Target, 2-iminobutanoate/2-iminopropanoate deaminase: MEITRLHVGKRLSEVAIHNNTIYLAGQIAEDTTQGIVGQTREVLGHVDRLLMEAGSDKTCILSCQIYIADMKDFDGMNEVWDDWVASGHTPPRATVEAKLANPACLVEIVIIAAER

Starting minibinder: ESLLEEFKKELSKYFEVEEISADGIRALKIRGDGTVKDIEIIMKIFRKVYEKAKAEGKEDEMPFLAFYKKSGGEPTAEDIKAIAKIWKKRFAR

Modelled complex:
């Protein structure tokens, strides 16, 4: 089966689609002056946008990995997540603390979803 | 008149929208980083246009979008073609 890629850059592609499965690159905020709530809102907006472009949506998420820079931000991240997540279609999720590649990034979210 | 023009008209009430094309495929580009709220507005408008298309038997004419990241480049012709193929598959009968 052929791999479809969206937003192919020099170092990475934002989306790869293969075998009815959508893989998103790790999503981070571009405006890193925001606190955890603002950065999480932006990141989840990127997820929604890329899934929509790939013909899917957040009800089809198969796996969610969340990396946060500091576990003290866990509640702030979840405040945004709980408002955003699809009722009745909550995905499997793991959240761990990690040093992110850009130290101004507070959260990074990695999504795998099914095609619709 | 066309579904693309209607979609553009409705989106333009909230966003800066530009029509773009690649290899004869027409698409709409919306600037930016799309917040969750922005995506909700876009999807609400899209569903409204889709229901009209469905009622008129015009699902094959459904418009599609291309986005680009605030910090990234413009959507490429390859992105436009790939997204159009994906959306046509999703909304075809």
């Amino acid at each position: 089966m052929e791999i479809t890629r969206l937003h192919v850059g020099k170092r990475l592609s934002e989306v790869a689609i293969h075998n009815n499965t959508i893989y998103l690159a790790g999503q981070i905020a571009e405006d890193t002056t925001q606190g955890i709530v603002g950065q999480t809102r932006e990141v989840l907006g990127h997820v929604d946008r890329l899934l929509m472009e790939a013909g899917s949506d957040k009800t089809c998420i198969l796996s969610c990995q969340i990396y946060i820079a500091d576990m003290k931000d866990f509640d702030g991240m979840n405040e945004v997540w709980d408002d955003w997540v699809a009722s009745g279609h909550t995905p499997p999720r793991a959240t761990v603390e990690a040093k992110l590649a850009n130290p101004a990034c507070l959260v990074e979210i990695v999504i795998i979803a099914a095609e619709r | 008149e066309s579904l693309l023009e209607e979609f553009k008209k409705e989106l333009s009430k909230y966003f800066e929208v530009e029509e773009i094309s690649a290899d004869g495929i027409r698409a709409l580009k919306i600037r930016g980083d799309g917040t969750v709220k922005d995506i909700e507005i876009i999807m609400k408008i899209f569903r409204k246009v889709y229901e009209k298309a469905k009622a008129e038997g015009k699902e094959d004419e459904m418009p599609f979008l291309a986005f680009y990241k605030k910090s990234g480049g413009e959507p490429t012709a390859e992105d436009i073609k790939a997204i159009a193929k994906i959306w046509k598959k999703r909304f075809a009968r």

Nothing here is measured in a lab: every structure is computed, and each effect is judged from a model's prediction of the interface.

## Mutant 1

What does Phe67Tyr + Lys69Asn do to the starting binder?

Result: Predicted affinity is much lower, and the binder can no longer be placed reliably. In the baseline, Phe67 on strand 3 lies against the target's Arg49, Met52 and Glu53, while loop residue Lys69 forms a salt bridge with target Glu14. Either the added hydroxyl or the missing charge could be responsible.

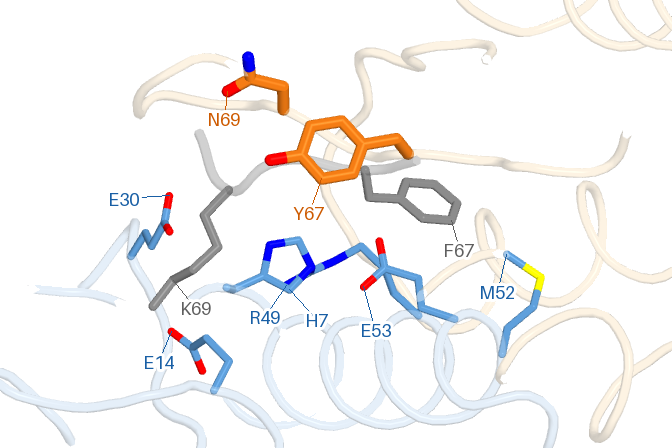
Phe67Tyr + Lys69Asn overlaid on the earlier pose near target Glu14, Arg49, Met52 and Glu53, with old side chains gray, new ones orange and target residues blue. These views use one predicted model apiece and draw its polar contacts as dashes; the discussion ignores those that don't recur across predictions.

## Mutant 2

How do Gly34Tyr + Arg90Val, in a loop and helix 3, fare?

Result: The modelled interaction gets weaker, and its geometry becomes uncertain. Gly34 only grazes the target's Glu42, Gly45 and His46, while Arg90 rests on target Gly55. A bulky ring may not fit, or valine may be too short.

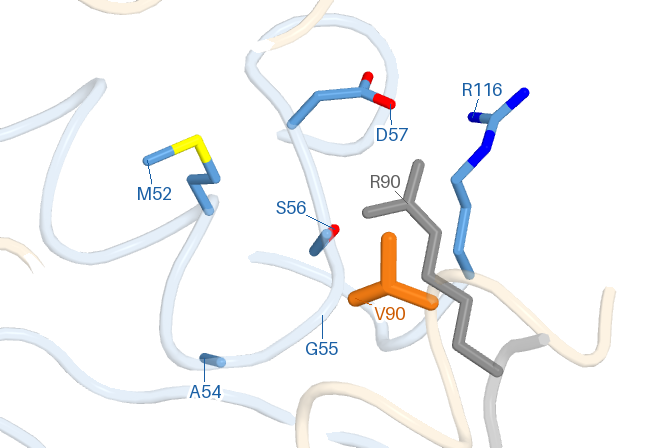
Arg90Val overlaid on the earlier pose, near target Gly55 and Arg116.

## Mutant 3

What happens with Phe67Tyr + Asp79Met?

Result: The pair is predicted to weaken binding greatly, again leaving no dependable pose. Asp79 in helix 3 hydrogen-bonds to the backbone of target His7, which methionine's side chain cannot do. Tyr67 falls under suspicion a second time, though it is never tested alone.

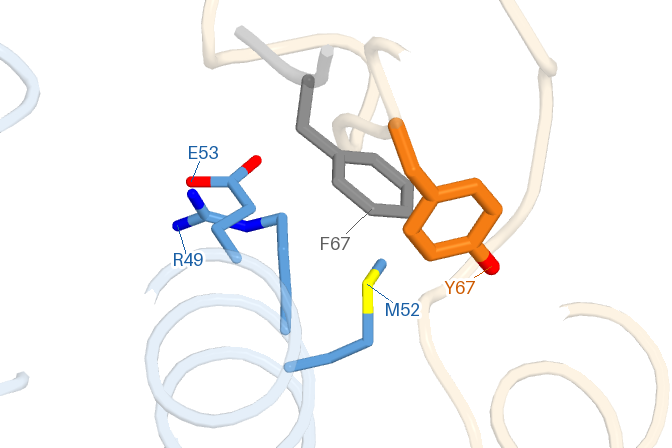
Phe67Tyr beside target Arg49, Met52 and Glu53.

## Mutant 4

What comes of Lys37Glu + Ile39Met, both in helix 2?

Result: Predicted affinity is much higher, making this the new baseline. Lys37 has no lasting contact, whereas Glu37 forms a salt bridge with the target's Arg41. Met39 keeps isoleucine's contacts with target Asp48 and Arg49 and also reaches Gly45. Elsewhere, binder Phe46 settles against target Met52. Complementary charge and a longer, flexible side chain may both contribute.

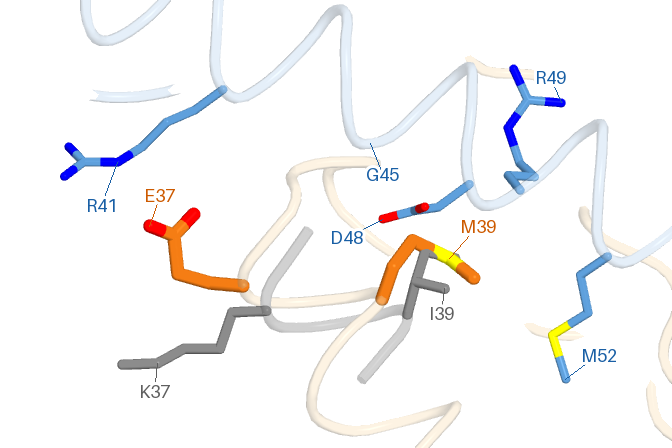
Lys37Glu + Ile39Met with target Arg41, Gly45, Asp48 and Arg49.

## Mutant 5

How does the binder respond to two arginines, Gly34Arg + Trp87Arg?

Result: The modelled interaction gets far weaker. Trp87 in helix 3 covers the target's Met52 and hydrogen-bonds to the backbone of Met52 and Glu53, while Arg87 holds no stable contact. Arg34 skims the surface much as glycine does, so losing the tryptophan is the likelier cause.

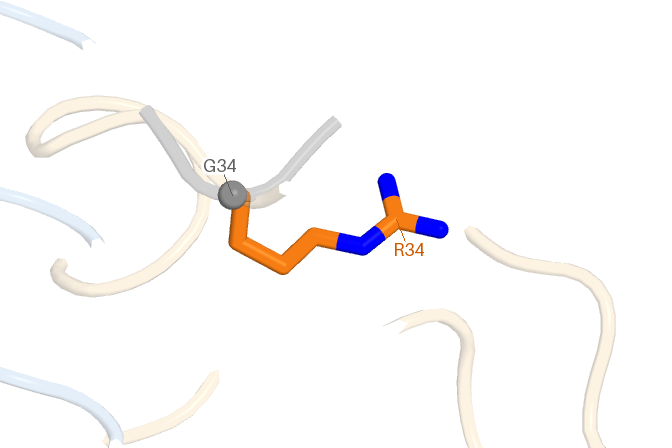
Gly34Arg, with no target residue near enough to draw.

## Mutant 6

What is the effect of Gly34Leu + Ala66Val?

Result: These swaps are predicted to strengthen binding, and both join the baseline. Leu34 and strand residue Val66 only brush the target. Nearby, the backbone of binder Gly32 gains hydrogen bonds to target His46 and Arg49, although some contacts with target Glu30 and His7 disappear. The benefit may come indirectly, from a resettled loop.

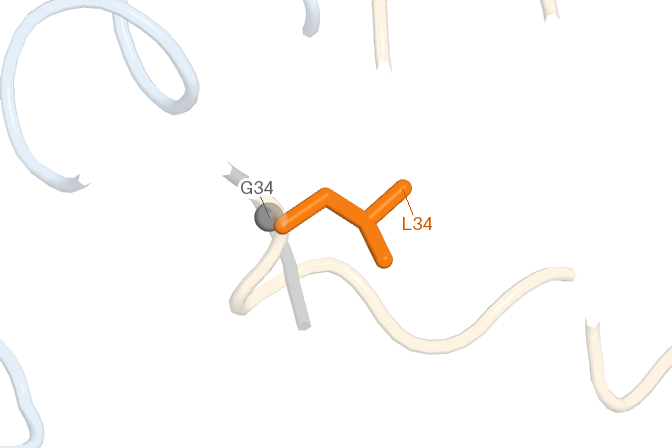
Gly34Leu, with no target residue within drawing range.

## Mutant 7

Does Asp33Glu + Met43Gln make a difference?

Result: Predicted affinity is about the same, so the baseline stays. Lengthening loop residue 33 still leaves a negative charge beside the target's Glu30. In helix 2, Gln43 makes only glancing contact with target Asp48, as methionine does.

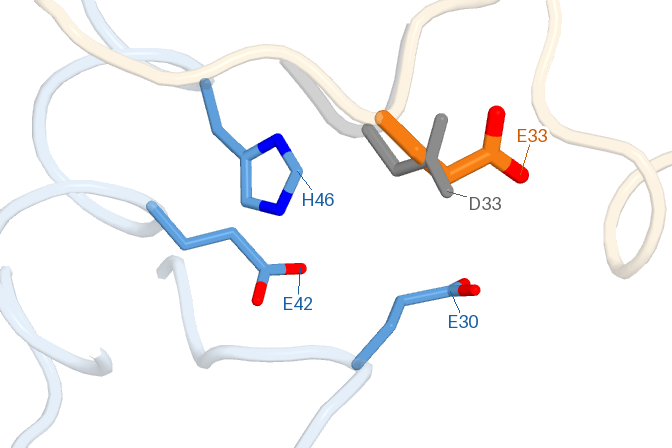
Asp33Glu near target Glu30, Glu42 and His46.

## Mutant 8

What about Phe46Val + Lys69Gln?

Result: The modelled interaction is essentially unchanged, and neither swap is kept. Val46 in helix 2 no longer reaches the target's Met52. Gln69 gives up the salt bridge to target Glu14 but also removes a positive charge beside target Arg49. New salt bridges, from binder Glu40 and Lys89 to target Lys58 and Glu115 respectively, may offset the losses.

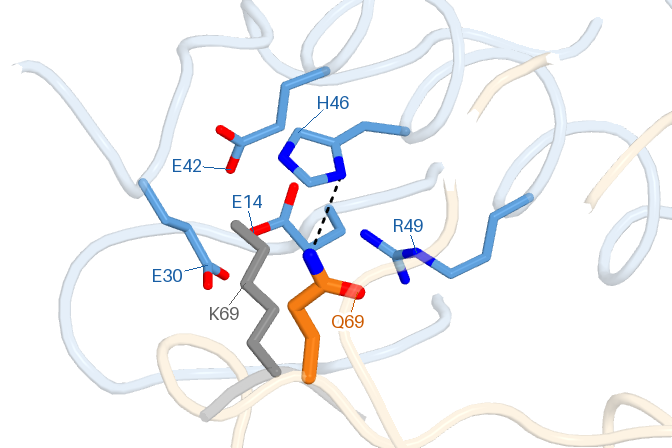
Lys69Gln among target Glu14, Glu30, His46 and Arg49.

## Mutant 9

Where does Leu34Ile + Arg90Asp lead?

Result: Predicted affinity is far lower. The binder shifts, neither new residue holds a contact, and its Gly32 loses both hydrogen bonds to the target. Arg90 sits near the target's Arg116, so aspartate might seem a natural partner, yet no salt bridge forms. Isoleucine's branching near the backbone could also disturb the loop.

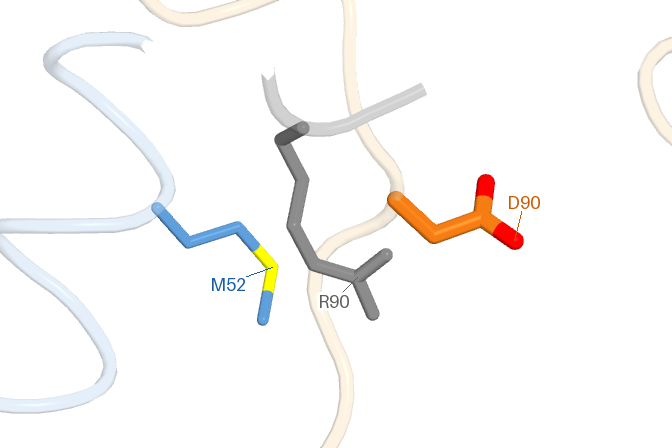
Arg90Asp with target Met52, the old binder overlaid on the new pose.

## Mutant 10

What follows from Met39Gln + Leu65Ile?

Result: The combination is predicted to weaken binding sharply. Gln39 loses touch with the target's Gly45, and Ile65 on strand 3 hardly reaches target Met52, which leucine packs against. The salt bridge from binder Glu37 to target Arg41 also goes. Reduced nonpolar packing may loosen helix 2.

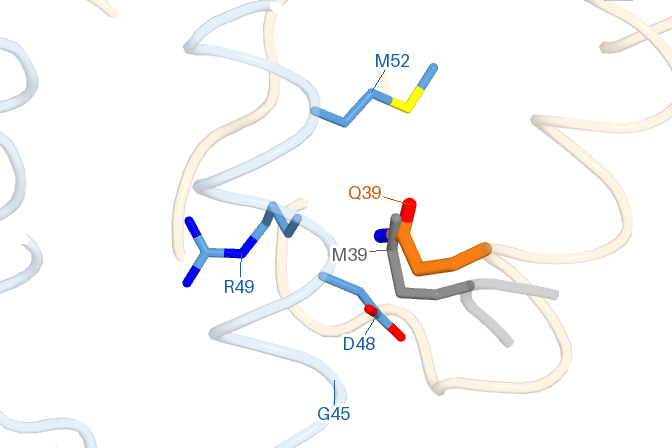
Met39Gln beside target Gly45, Asp48 and Arg49.

## Mutant 11

How does Leu65Phe + Ser71Asp compare with the baseline?

Result: The modelled interaction gets much weaker. Phe65 still meets the target's Met52, but Asp71 loses the hydrogen bond that serine donates from its loop to target Glu30. Binder Lys69 also parts from target Glu14. Repulsion between the two acids is plausible, though the larger ring may share the blame.

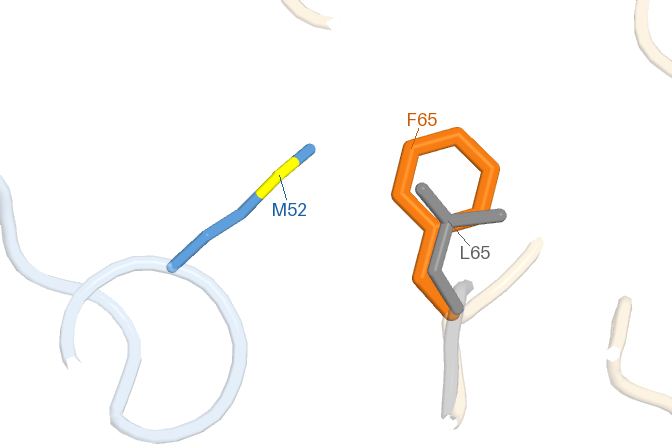
Leu65Phe next to target Met52.

## Mutant 12

What do two aromatic loop residues, Gly32Trp + Lys69Tyr, bring?

Result: Predicted affinity is lower. Trp32 lies against the target's His46 and Arg49, replacing glycine's backbone hydrogen bonds. Tyr69 hydrogen-bonds to Arg49 but gives up target Glu14. Mutant 8 sheds those same bonds without a net cost, so the bulk of the rings may matter here.

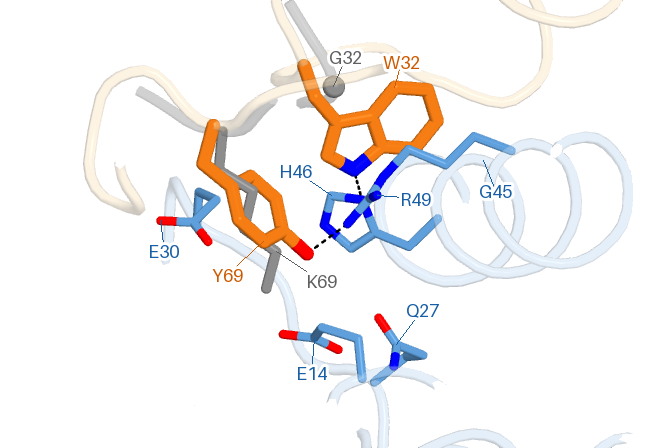
Gly32Trp + Lys69Tyr near target Glu14, His46 and Arg49.

## Mutant 13

What changes with the loop swaps Asp33Asn + Gly73Pro?

Result: The modelled interaction gets stronger, and the baseline takes on both. Asn33 hydrogen-bonds to the target's Glu30 and touches Glu42, so a neutral donor seems to suit this acidic patch. Binder Ser71 regains a backbone bond to Glu30, while binder Gly32 loses its bonds. Pro73 makes no persistent contact but might stiffen its loop.

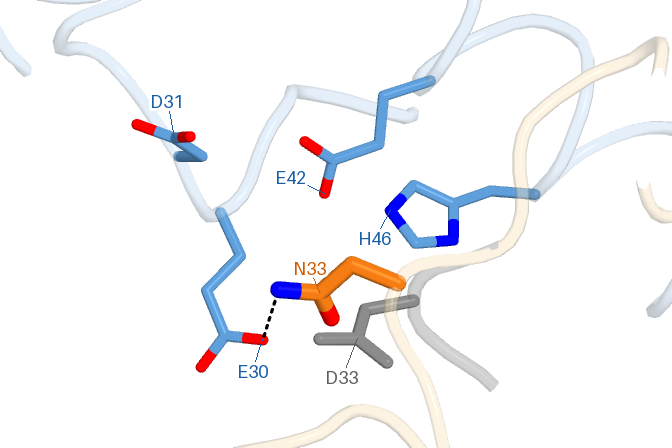
Asp33Asn with target Glu30, Asp31, Glu42 and His46.

## Mutant 14

How does Met43Arg + Phe64Ile turn out?

Result: Predicted affinity is higher, and this mutant becomes the baseline. Where methionine simply rests on the target's Asp48, Arg43 forms a salt bridge, despite target Lys58 nearby. Binder Lys89 also pairs with target Glu115. Loop position 64 stays off the interface, so the new charge is the likelier contributor.

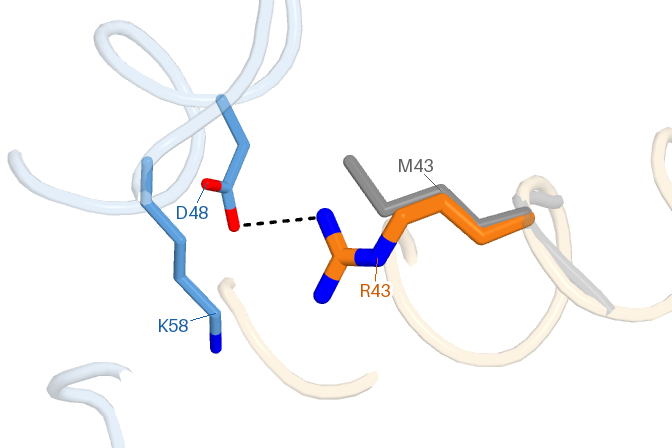
Met43Arg with target Asp48 and Lys58.

## Mutant 15

What does Phe46Met + Phe67Arg do?

Result: Replacing the two rings is predicted to weaken binding severely. Met46 preserves contact with the target's Met52. Arg67 keeps a backbone hydrogen bond to target Glu53, but stops packing against Met52 and Glu53 and brings a positive charge up to target Arg49. That mismatch probably explains much of the drop.

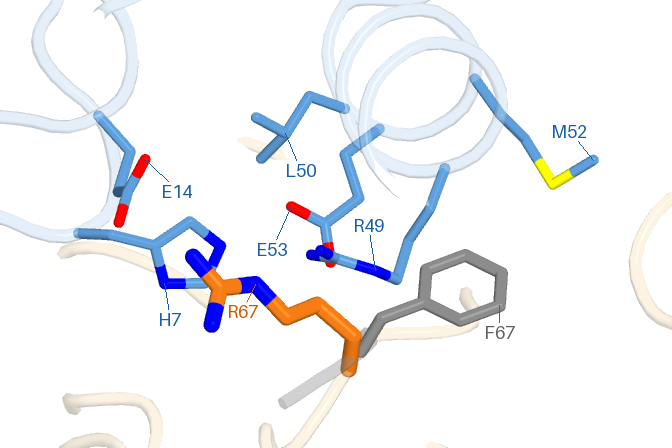
Phe67Arg near target Arg49, Met52 and Glu53.

## Mutant 16

And Leu65Tyr + Ile83Val?

Result: The modelled interaction gets weaker. Tyr65 stays on the target's Met52, while the shorter Val83 in helix 3 retains target Leu6 but loses Glu53. Binder Trp87 also loses both hydrogen bonds to the target backbone, suggesting that one or both swaps unsettle helix 3.

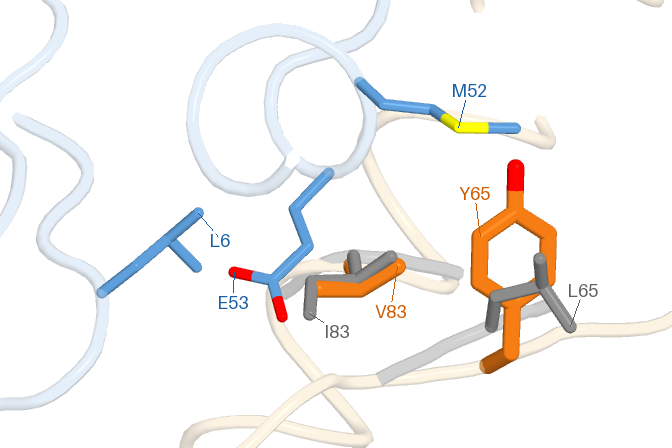
Leu65Tyr + Ile83Val beside target Leu6, Met52 and Glu53.

## Mutant 17

What is the outcome of Asn33Lys + Ile86Met?

Result: Predicted affinity is lower. Lys33 trades the hydrogen bond with the target's Glu30 for a salt bridge to Asp31. Met86 in helix 3 extends beyond target Ala54 to Ile17 and Glu115. The interface looks richer, so the contacts do not readily explain the decline.

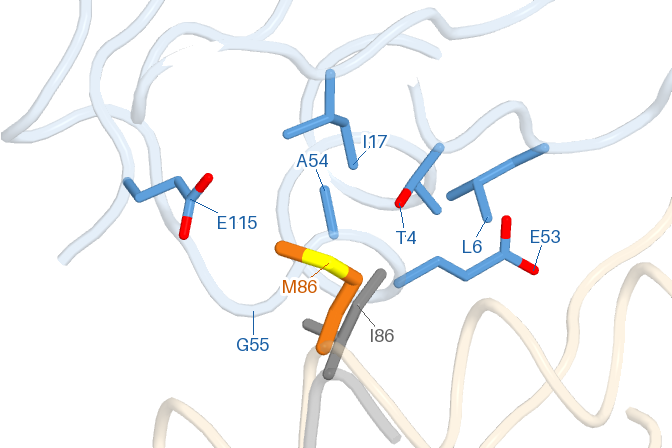
Ile86Met among target Ile17, Ala54 and Glu115.

## What the predictions favor

Mutant 14 is the best design overall, with a confidently modelled interface and much higher predicted affinity than the start. It carries Asp33Asn + Gly34Leu + Lys37Glu + Ile39Met + Met43Arg + Phe64Ile + Ala66Val + Gly73Pro.

Final sequence: ESLLEEFKKELSKYFEVEEISADGIRALKIRGNLTVEDMEIIRKIFRKVYEKAKAEGKEDEMPILVFYKKSGPEPTAEDIKAIAKIWKKRFAR

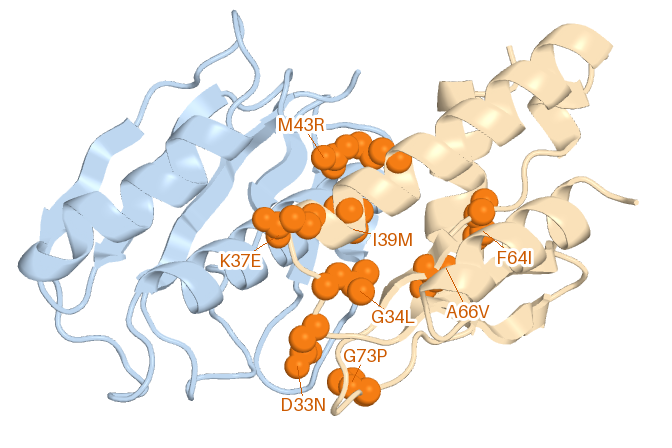
The final complex, with the target pale blue, the binder pale orange and side chains that differ from the start as orange spheres.

Because the swaps come in pairs, individual preferences are inferences. The predictions favor nonpolar packing along the target helix bearing Gly45, Arg49, Met52 and Glu53, supplied by binder Met39, Leu65, Phe67, Ile83 and Trp87. The tryptophan also bonds to the target backbone, and binder Val36 covers target Leu44 and Trp84.

Around that core, they favor matched polar partners: an acid at binder position 37 for target Arg41, a base at 43 for target Asp48, and neutral hydrogen-bond donors at 33 and 71 for target Glu30. Binder Phe46 and Lys69 appear more negotiable, at least when replaced together.

The changes to avoid are replacing binder Phe67, Trp87 or Arg90, reshaping Leu65, putting an acid at 71, and crowding loop positions 32, 34 and 69 with aromatic rings. Each appears only in mutants predicted to bind more weakly.